# Designing a minibinder for a Planctomycetota SprT-like protein

The target is an SprT-like domain-containing protein from Planctomycetota.

Target sequence: MNMWDAKAMAEGLMREHGLLPRWSFGFNQRKRTLGLCDYGKKRIELSVHLVHGNDEEAVRDTLLHEIAHAIAGAKAGHGEKWKRVCIEIGARPERCDRSASMPKGKWMASCAGCGHEHTRHRRPLKGRTYYCRECGARAGELVFRRDGGEKLKASQG

Starting binder: QSKKEALYRAIKEVLKEKAEEEENPSFYEYLMSNLEDATLEQLLYFIYVFIDEEIYREIIRRVEAQ

The two are predicted to dock like this:
Amino acid sequence: MNMWDAKAMAEGLMREHGLLPRWSFGFNQRKRTLGLCDYGKKRIELSVHLVHGNDEEAVRDTLLHEIAHAIAGAKAGHGEKWKRVCIEIGARPERCDRSASMPKGKWMASCAGCGHEHTRHRRPLKGRTYYCRECGARAGELVFRRDGGEKLKASQG
Amino acid sequence: QSKKEALYRAIKEVLKEKAEEEENPSFYEYLMSNLEDATLEQLLYFIYVFIDEEIYREIIRRVEAQ
């Protein structure tokens, strides 16, 4: 999606739901987060990587999720109040957009417990053990390898 | 417009250098495509959002050298 079209859509949606001018919109360059609602600064952000890799529908869905956070308030999290706001404004009451395309990290691991692929953008710390969030330490150890070559051992022994 | 053109050229040079460093030419080409017809205001917004302080000073130095 064009970046300036996404900004205009964001500001339009924020105005429709009563957030402007008290709240503001901006972009960030986060590679792992689709959007952000900053209650302290009263700011909604989108990752420019989300906008680069996805169409208007996906970007709009992320915007509505963040707008729902702004409406529901900081204490609501992804709880019942937030879900009710999502339904009211036409957002899906789901914590994460599973269909969004985001940059993959160059460091890759597959979880032996669930088979899911995990990536990191930064080289894994030497000597640190990494685990799949779903499988945990017993079955979800991740051994990251750089795409196209270098393999790092996440644990020895 | 002269300031706009100087600013655009400086940003373009910095983005090309970053594209080579980070091995992500598609993303930087995307950014450049969004800046090609950008207004001065959009260029300034882009710098504020996407450029750290060190790179910002370099862009300003290149603009002033023109």

All structures and binding effects here come from computation, not experiment.

## The binder's second helix

What does E22→R + Y30→H do to the starting binder? Its E22 grazes target K106, while Y30 rests on target H52 and hydrogen-bonds to the backbone of M1 and M3. Predicted affinity decreases, and the mutant has no reliable pose. Histidine may be too short to bridge those sites, though the charge reversal could also contribute.

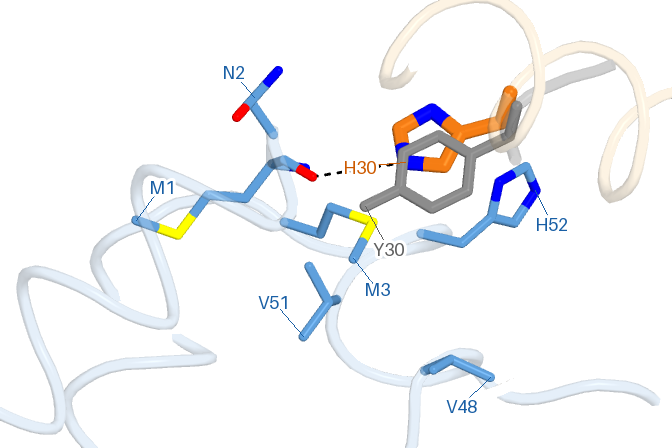
Y30→H near target M1, M3 and H52, with the old side chain gray, the new one orange and target residues blue. Throughout, dashed lines are the polar contacts of just the one model drawn; the text goes by what most predictions agree on, which may be fewer bonds.

How about L31→V + N34→I? Binder L31 only brushes target V48, but N34 lies against M3 and hydrogen-bonds with N2 and the backbone of M3 and W4. This mutant is expected to be a much weaker binder, and cannot be placed with confidence. Isoleucine has no amide, so lost hydrogen bonds are a plausible cause.

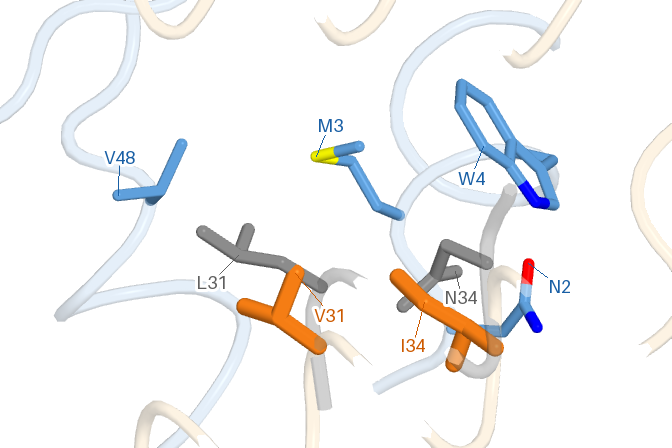
L31→V + N34→I beside target N2, M3, W4 and V48.

What follows from E23→Y + Y30→S? Binder E23 skims target K106 and R146, and Y30 spans M1, M3 and H52. The pair is predicted to destabilize the complex greatly, leaving the pose uncertain. Serine keeps a hydroxyl but probably cannot replace the ring's reach and packing.

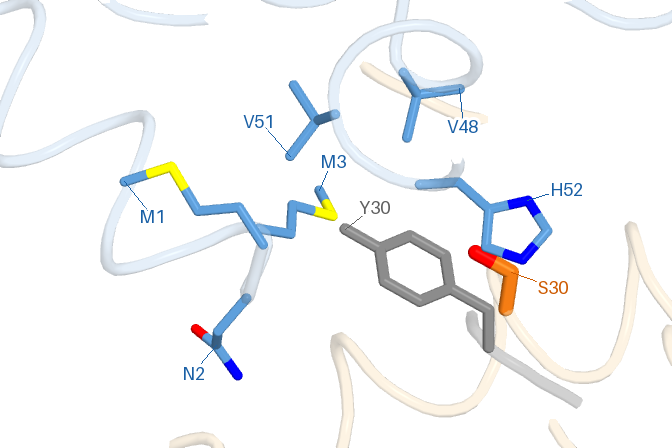
Y30→S, laid onto the parent's pose, near target M1, M3 and H52.

Can histidine serve at both aromatic positions, in F27→H + Y30→H? Binder F27 lies on target V48, H49 and H52, next to Y30. By the score, the mutant is far inferior. No convincing pose emerges, perhaps because smaller, more polar rings cover this patch poorly.

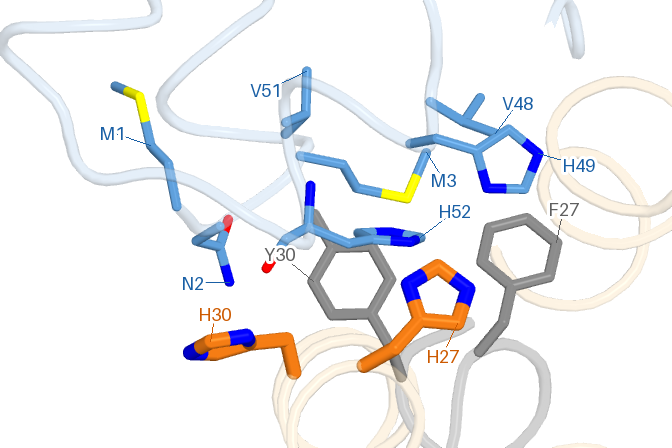
F27→H + Y30→H facing target M3, V48, H49 and H52.

And F27→Y + N34→Q? These alter the binder's ring on target V48, H49 and H52, and its amide at N2, M3 and W4. Together they are expected to enhance affinity, and this mutant becomes the parent. Y27 packs against V48 and H49 and adds a hydrogen bond to target Q29, Q34 preserves the asparagine's contacts, and binder Y30 now reaches V48. Keeping both chemistries while extending their reach may be what helps, but neither substitution can be credited alone.

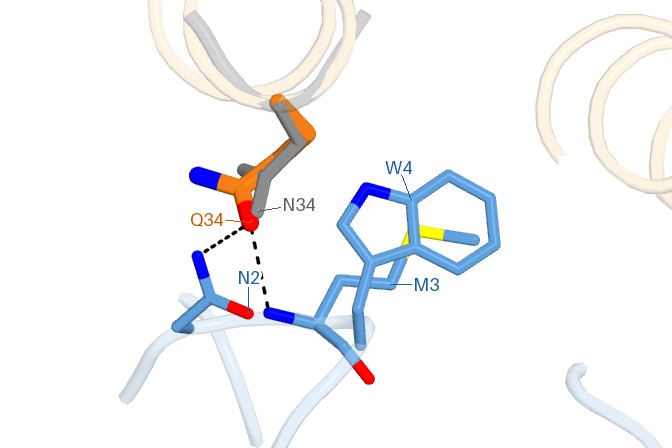
N34→Q beside target N2, M3 and W4.

## Where the second and third helices meet the target

What happens with L31→V + F50→A? In the parent, L31 grazes target V48 and F50 leans on target Q29. The mutant is expected to be a weaker binder. V31 still grazes V48, but the pose shifts: A50 makes a backbone-to-backbone hydrogen bond with target F27, while binder Y45 and V49 lose their packing on that ring. Alanine may be too small to hold the third helix in place, and new contacts from binder N24 and Y30 apparently do not compensate.

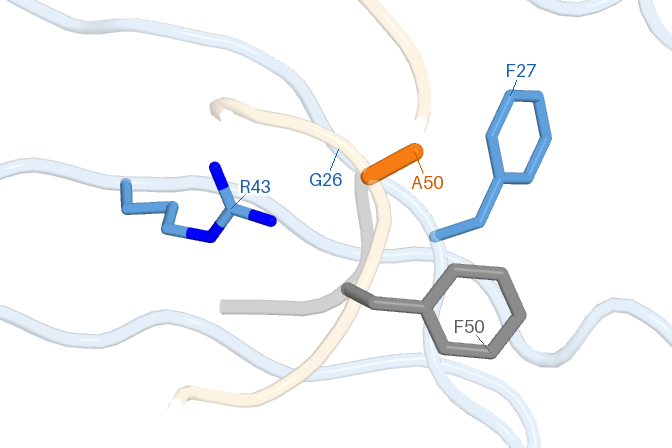
F50→A near target G26, F27 and R43, with the old binder laid onto the new pose.

Where does E23→D + Y27→L take us? The parent's E23 forms a salt bridge with target K106, and Y27 contacts Q29, V48 and H49. Predicted affinity falls. Leucine still covers V48 and H49, but the Q29 hydrogen bond, the salt bridge and binder Y30's contact with V48 all disappear. Both replacements probably lack the necessary reach.

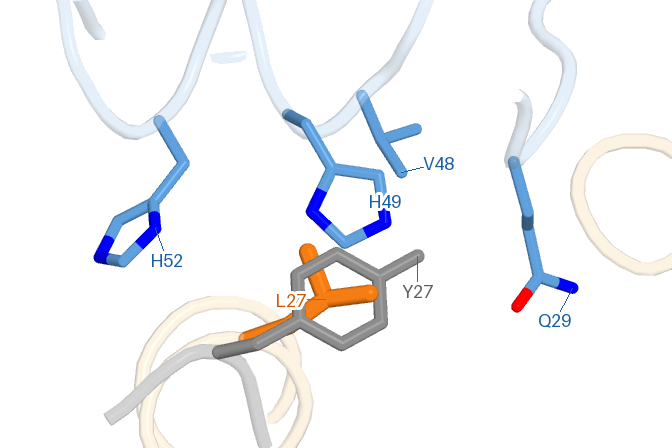
Y27→L among target Q29, V48, H49 and H52.

What about Y30→W + F50→V? Binder Y30 lies on target V48, V51 and H52 and bonds to the M1 and M3 backbone, while F50 touches Q29. This combination is predicted to stabilize the complex substantially, making it the new parent. W30 gives up those hydrogen bonds but extends its packing to M3. V50 also meets M3, its backbone bonds to Q29, and binder Y27 gains contact with H52. Fuller nonpolar burial around target M3 is a likely explanation, with the two contributions unseparated.

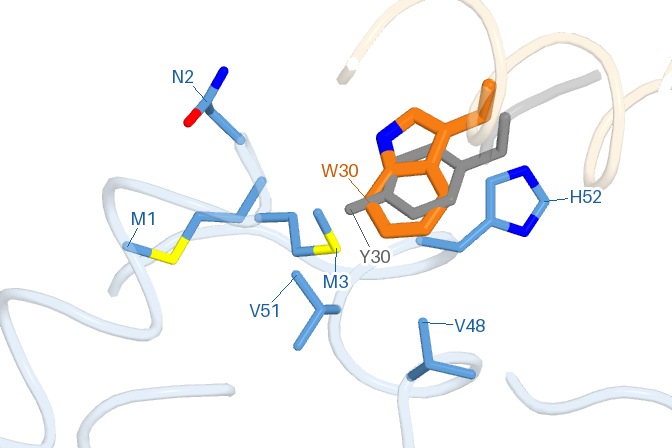
Y30→W against target M3, V48, V51 and H52.

## The loops and the rim

How does E23→D + I51→L fare? Binder E23 now sits near the like charge of target D147, and I51 just reaches Q29. The substitutions are expected to reduce affinity. D23 has no lasting target contact, and L51 remains marginal. Any relief from repulsion seems insufficient, and the contacts offer no clear cause.

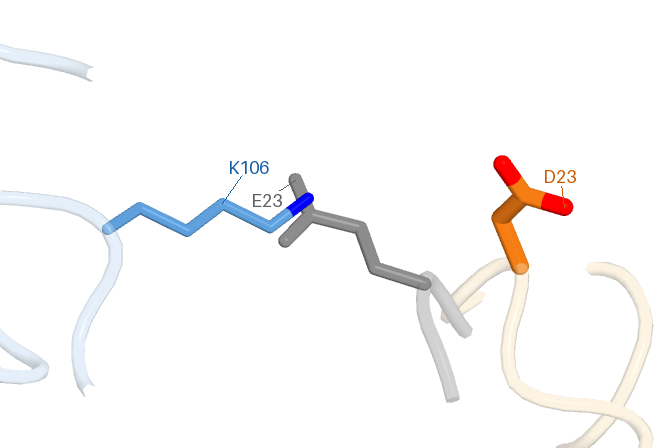
E23→D near target K106.

What if the pairing is I51→L + E64→A? The parent's I51 brushes target Q29, and E64, on the fourth helix, makes no steady contact. The mutant is inferior by the score, although the L51 backbone gains a hydrogen bond to Q29. The cost may lie within the binder, since the interface does not reveal it.

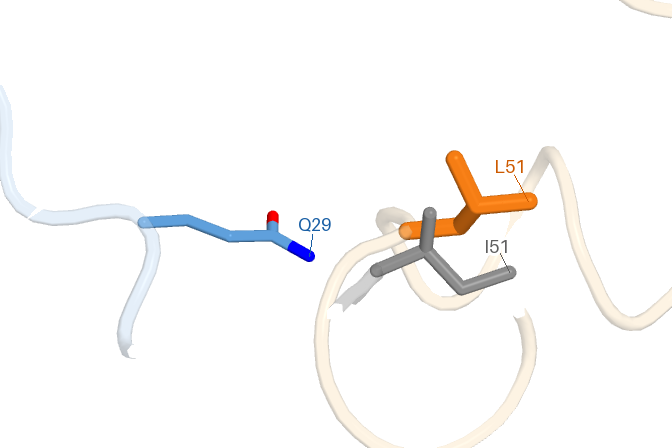
I51→L beside target Q29.

Does A38→L + E64→A make a difference? Neither binder residue consistently touches the target in the parent. Predicted affinity decreases. L38 now packs against target W4, while A64 stays out of contact. The added packing thus fails to deliver a net gain, possibly because one substitution unsettles the binder's own fold.

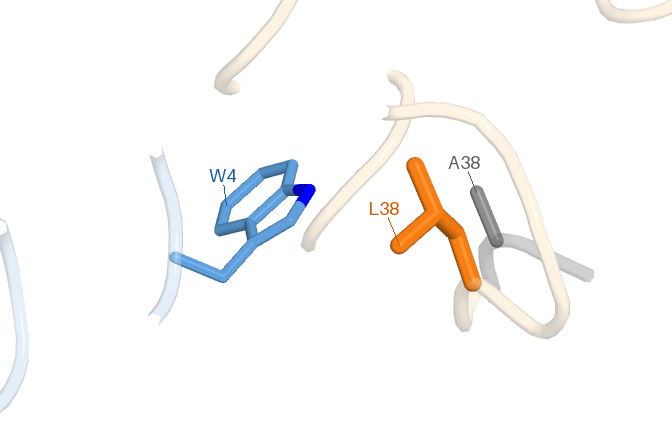
A38→L next to target W4.

What comes of two conservative changes, K18→R + I51→L? Binder K18, in the first helix, has no stable partner on the target, and I51 grazes Q29. A much weaker binder is expected. The contacts at both positions are essentially unchanged and leave so large a drop unexplained.

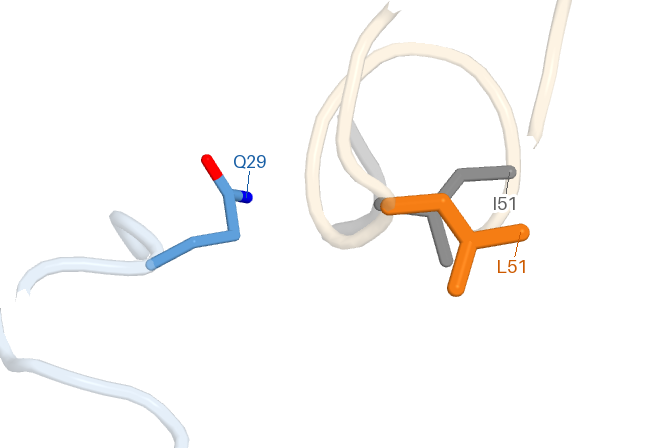
I51→L near target Q29.

And V49→N + R57→E? Binder V49 lightly touches target F27 and R43, while R57 has no steady contact. The mutant is superior by the score and takes over as parent. N49 only skims target F27 and Q29, and E57 remains unengaged. A polar side chain may suit this rim, or the charge reversal may help indirectly; the contacts cannot decide.

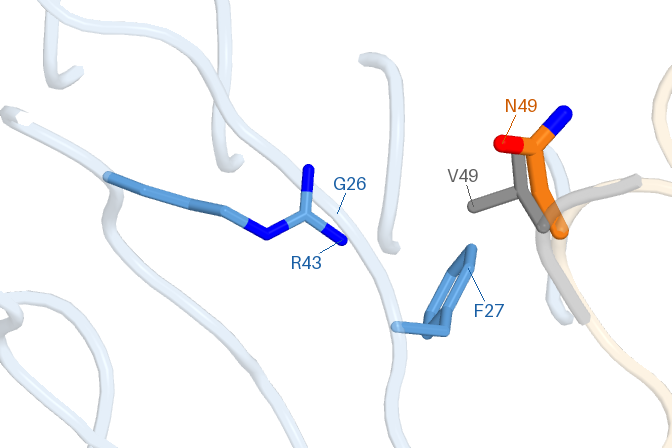
V49→N beside target G26, F27 and R43.

## Around target W4 and H52

What is the effect of Q34→T + I51→L? The parent's Q34 bonds with target N2 and the M3 and W4 backbone, while I51 brushes Q29. Predicted affinity drops sharply. T34 packs on M3 and W4 and retains its backbone bond to W4, but loses the bonds to N2 and M3. As with isoleucine, the missing amide is a likely cause. However, L51, still only grazing Q29, has appeared in other unfavorable mutants and may share the blame.

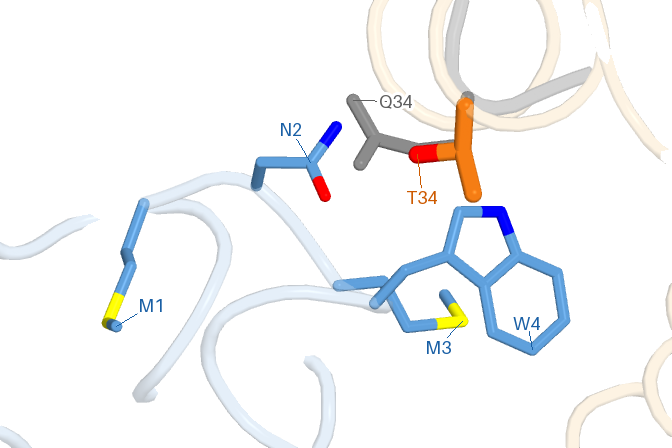
Q34→T beside target N2, M3 and W4.

How does the interface respond to Y27→R + Q42→V? Binder Y27 covers target V48, H49 and H52, and Q42 lies on W4. The pair is predicted to destabilize the complex severely, and no dependable pose is found. A flexible, charged arginine probably fits the ring's site badly, while valine may fall short of W4.

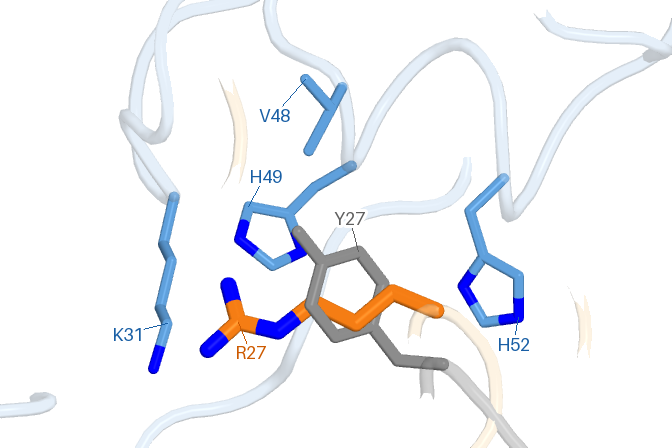
Y27→R, laid onto the parent's pose, near target K31, V48, H49 and H52.

What about Y27→W + Y45→N? Here binder Y27 sits on target V48, H49 and H52, and Y45 on target W4, K7 and F27. These substitutions are expected to reduce affinity greatly. W27 keeps the same partners, but N45 hardly reaches target W4 and F27. The pose shifts, and binder S26 loses its hydrogen bond to H52 as the I51 backbone gains one to Q29. Losing the ring at 45 is the likeliest cause, though tryptophan's bulk may also matter.

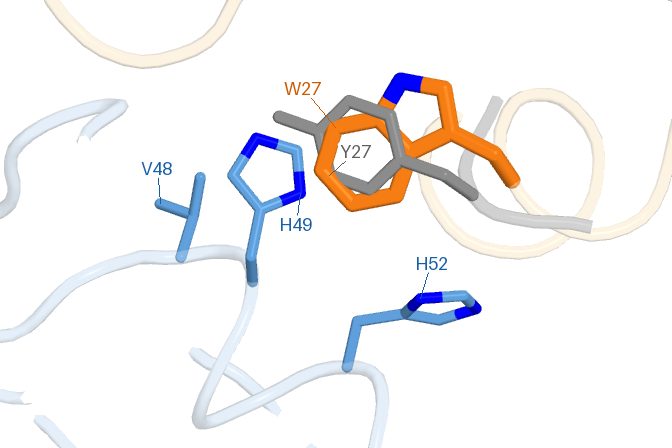
Y27→W against target V48, H49 and H52.

## What this target wants from a binder

The best design carries F27→Y + Y30→W + N34→Q + V49→N + F50→V + R57→E. It is far superior to the start by the score, with a confidently modelled interface.

Final binder: QSKKEALYRAIKEVLKEKAEEEENPSYYEWLMSQLEDATLEQLLYFIYNVIDEEIYEEIIRRVEAQ

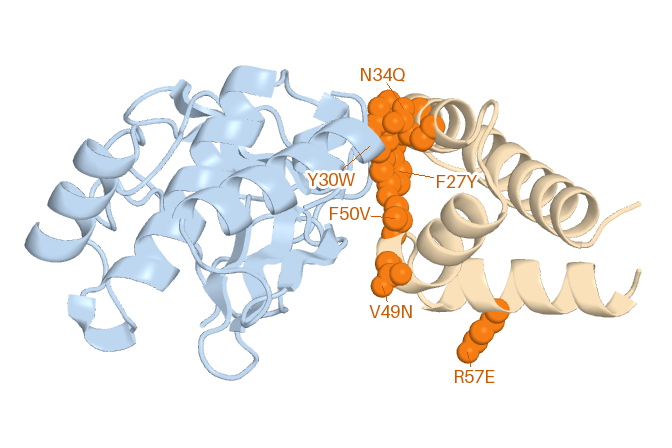
The final complex, with the target pale blue, the binder pale orange and side chains that differ from the start as orange spheres.

Every substitution was tested in a pair, so individual preferences are inferences. On the binder's second helix, the predictions favor tyrosine at 27 against target V48, H49 and H52, and a large aromatic at 30, best seen with tryptophan, covering M3, V51 and H52. Position 34 appears to need an amide to bond with target N2 and the M3 backbone. Binder S26 adds a hydrogen bond to H52.

On the third helix, they favor keeping Y45 against target W4, K7 and F27, with Q42 on W4. Binder F46 and a medium-sized nonpolar residue at 50, such as valine, pack around target M3. At the rim, they favor retaining binder E23 and I51, and the N49 and E57 pair.

The predictions argue against small or more polar replacements for the rings at binder positions 27, 30 and 45, β-branched residues at 34, and alanine at 50. They also warn against adding a peripheral contact on the assumption that it must help.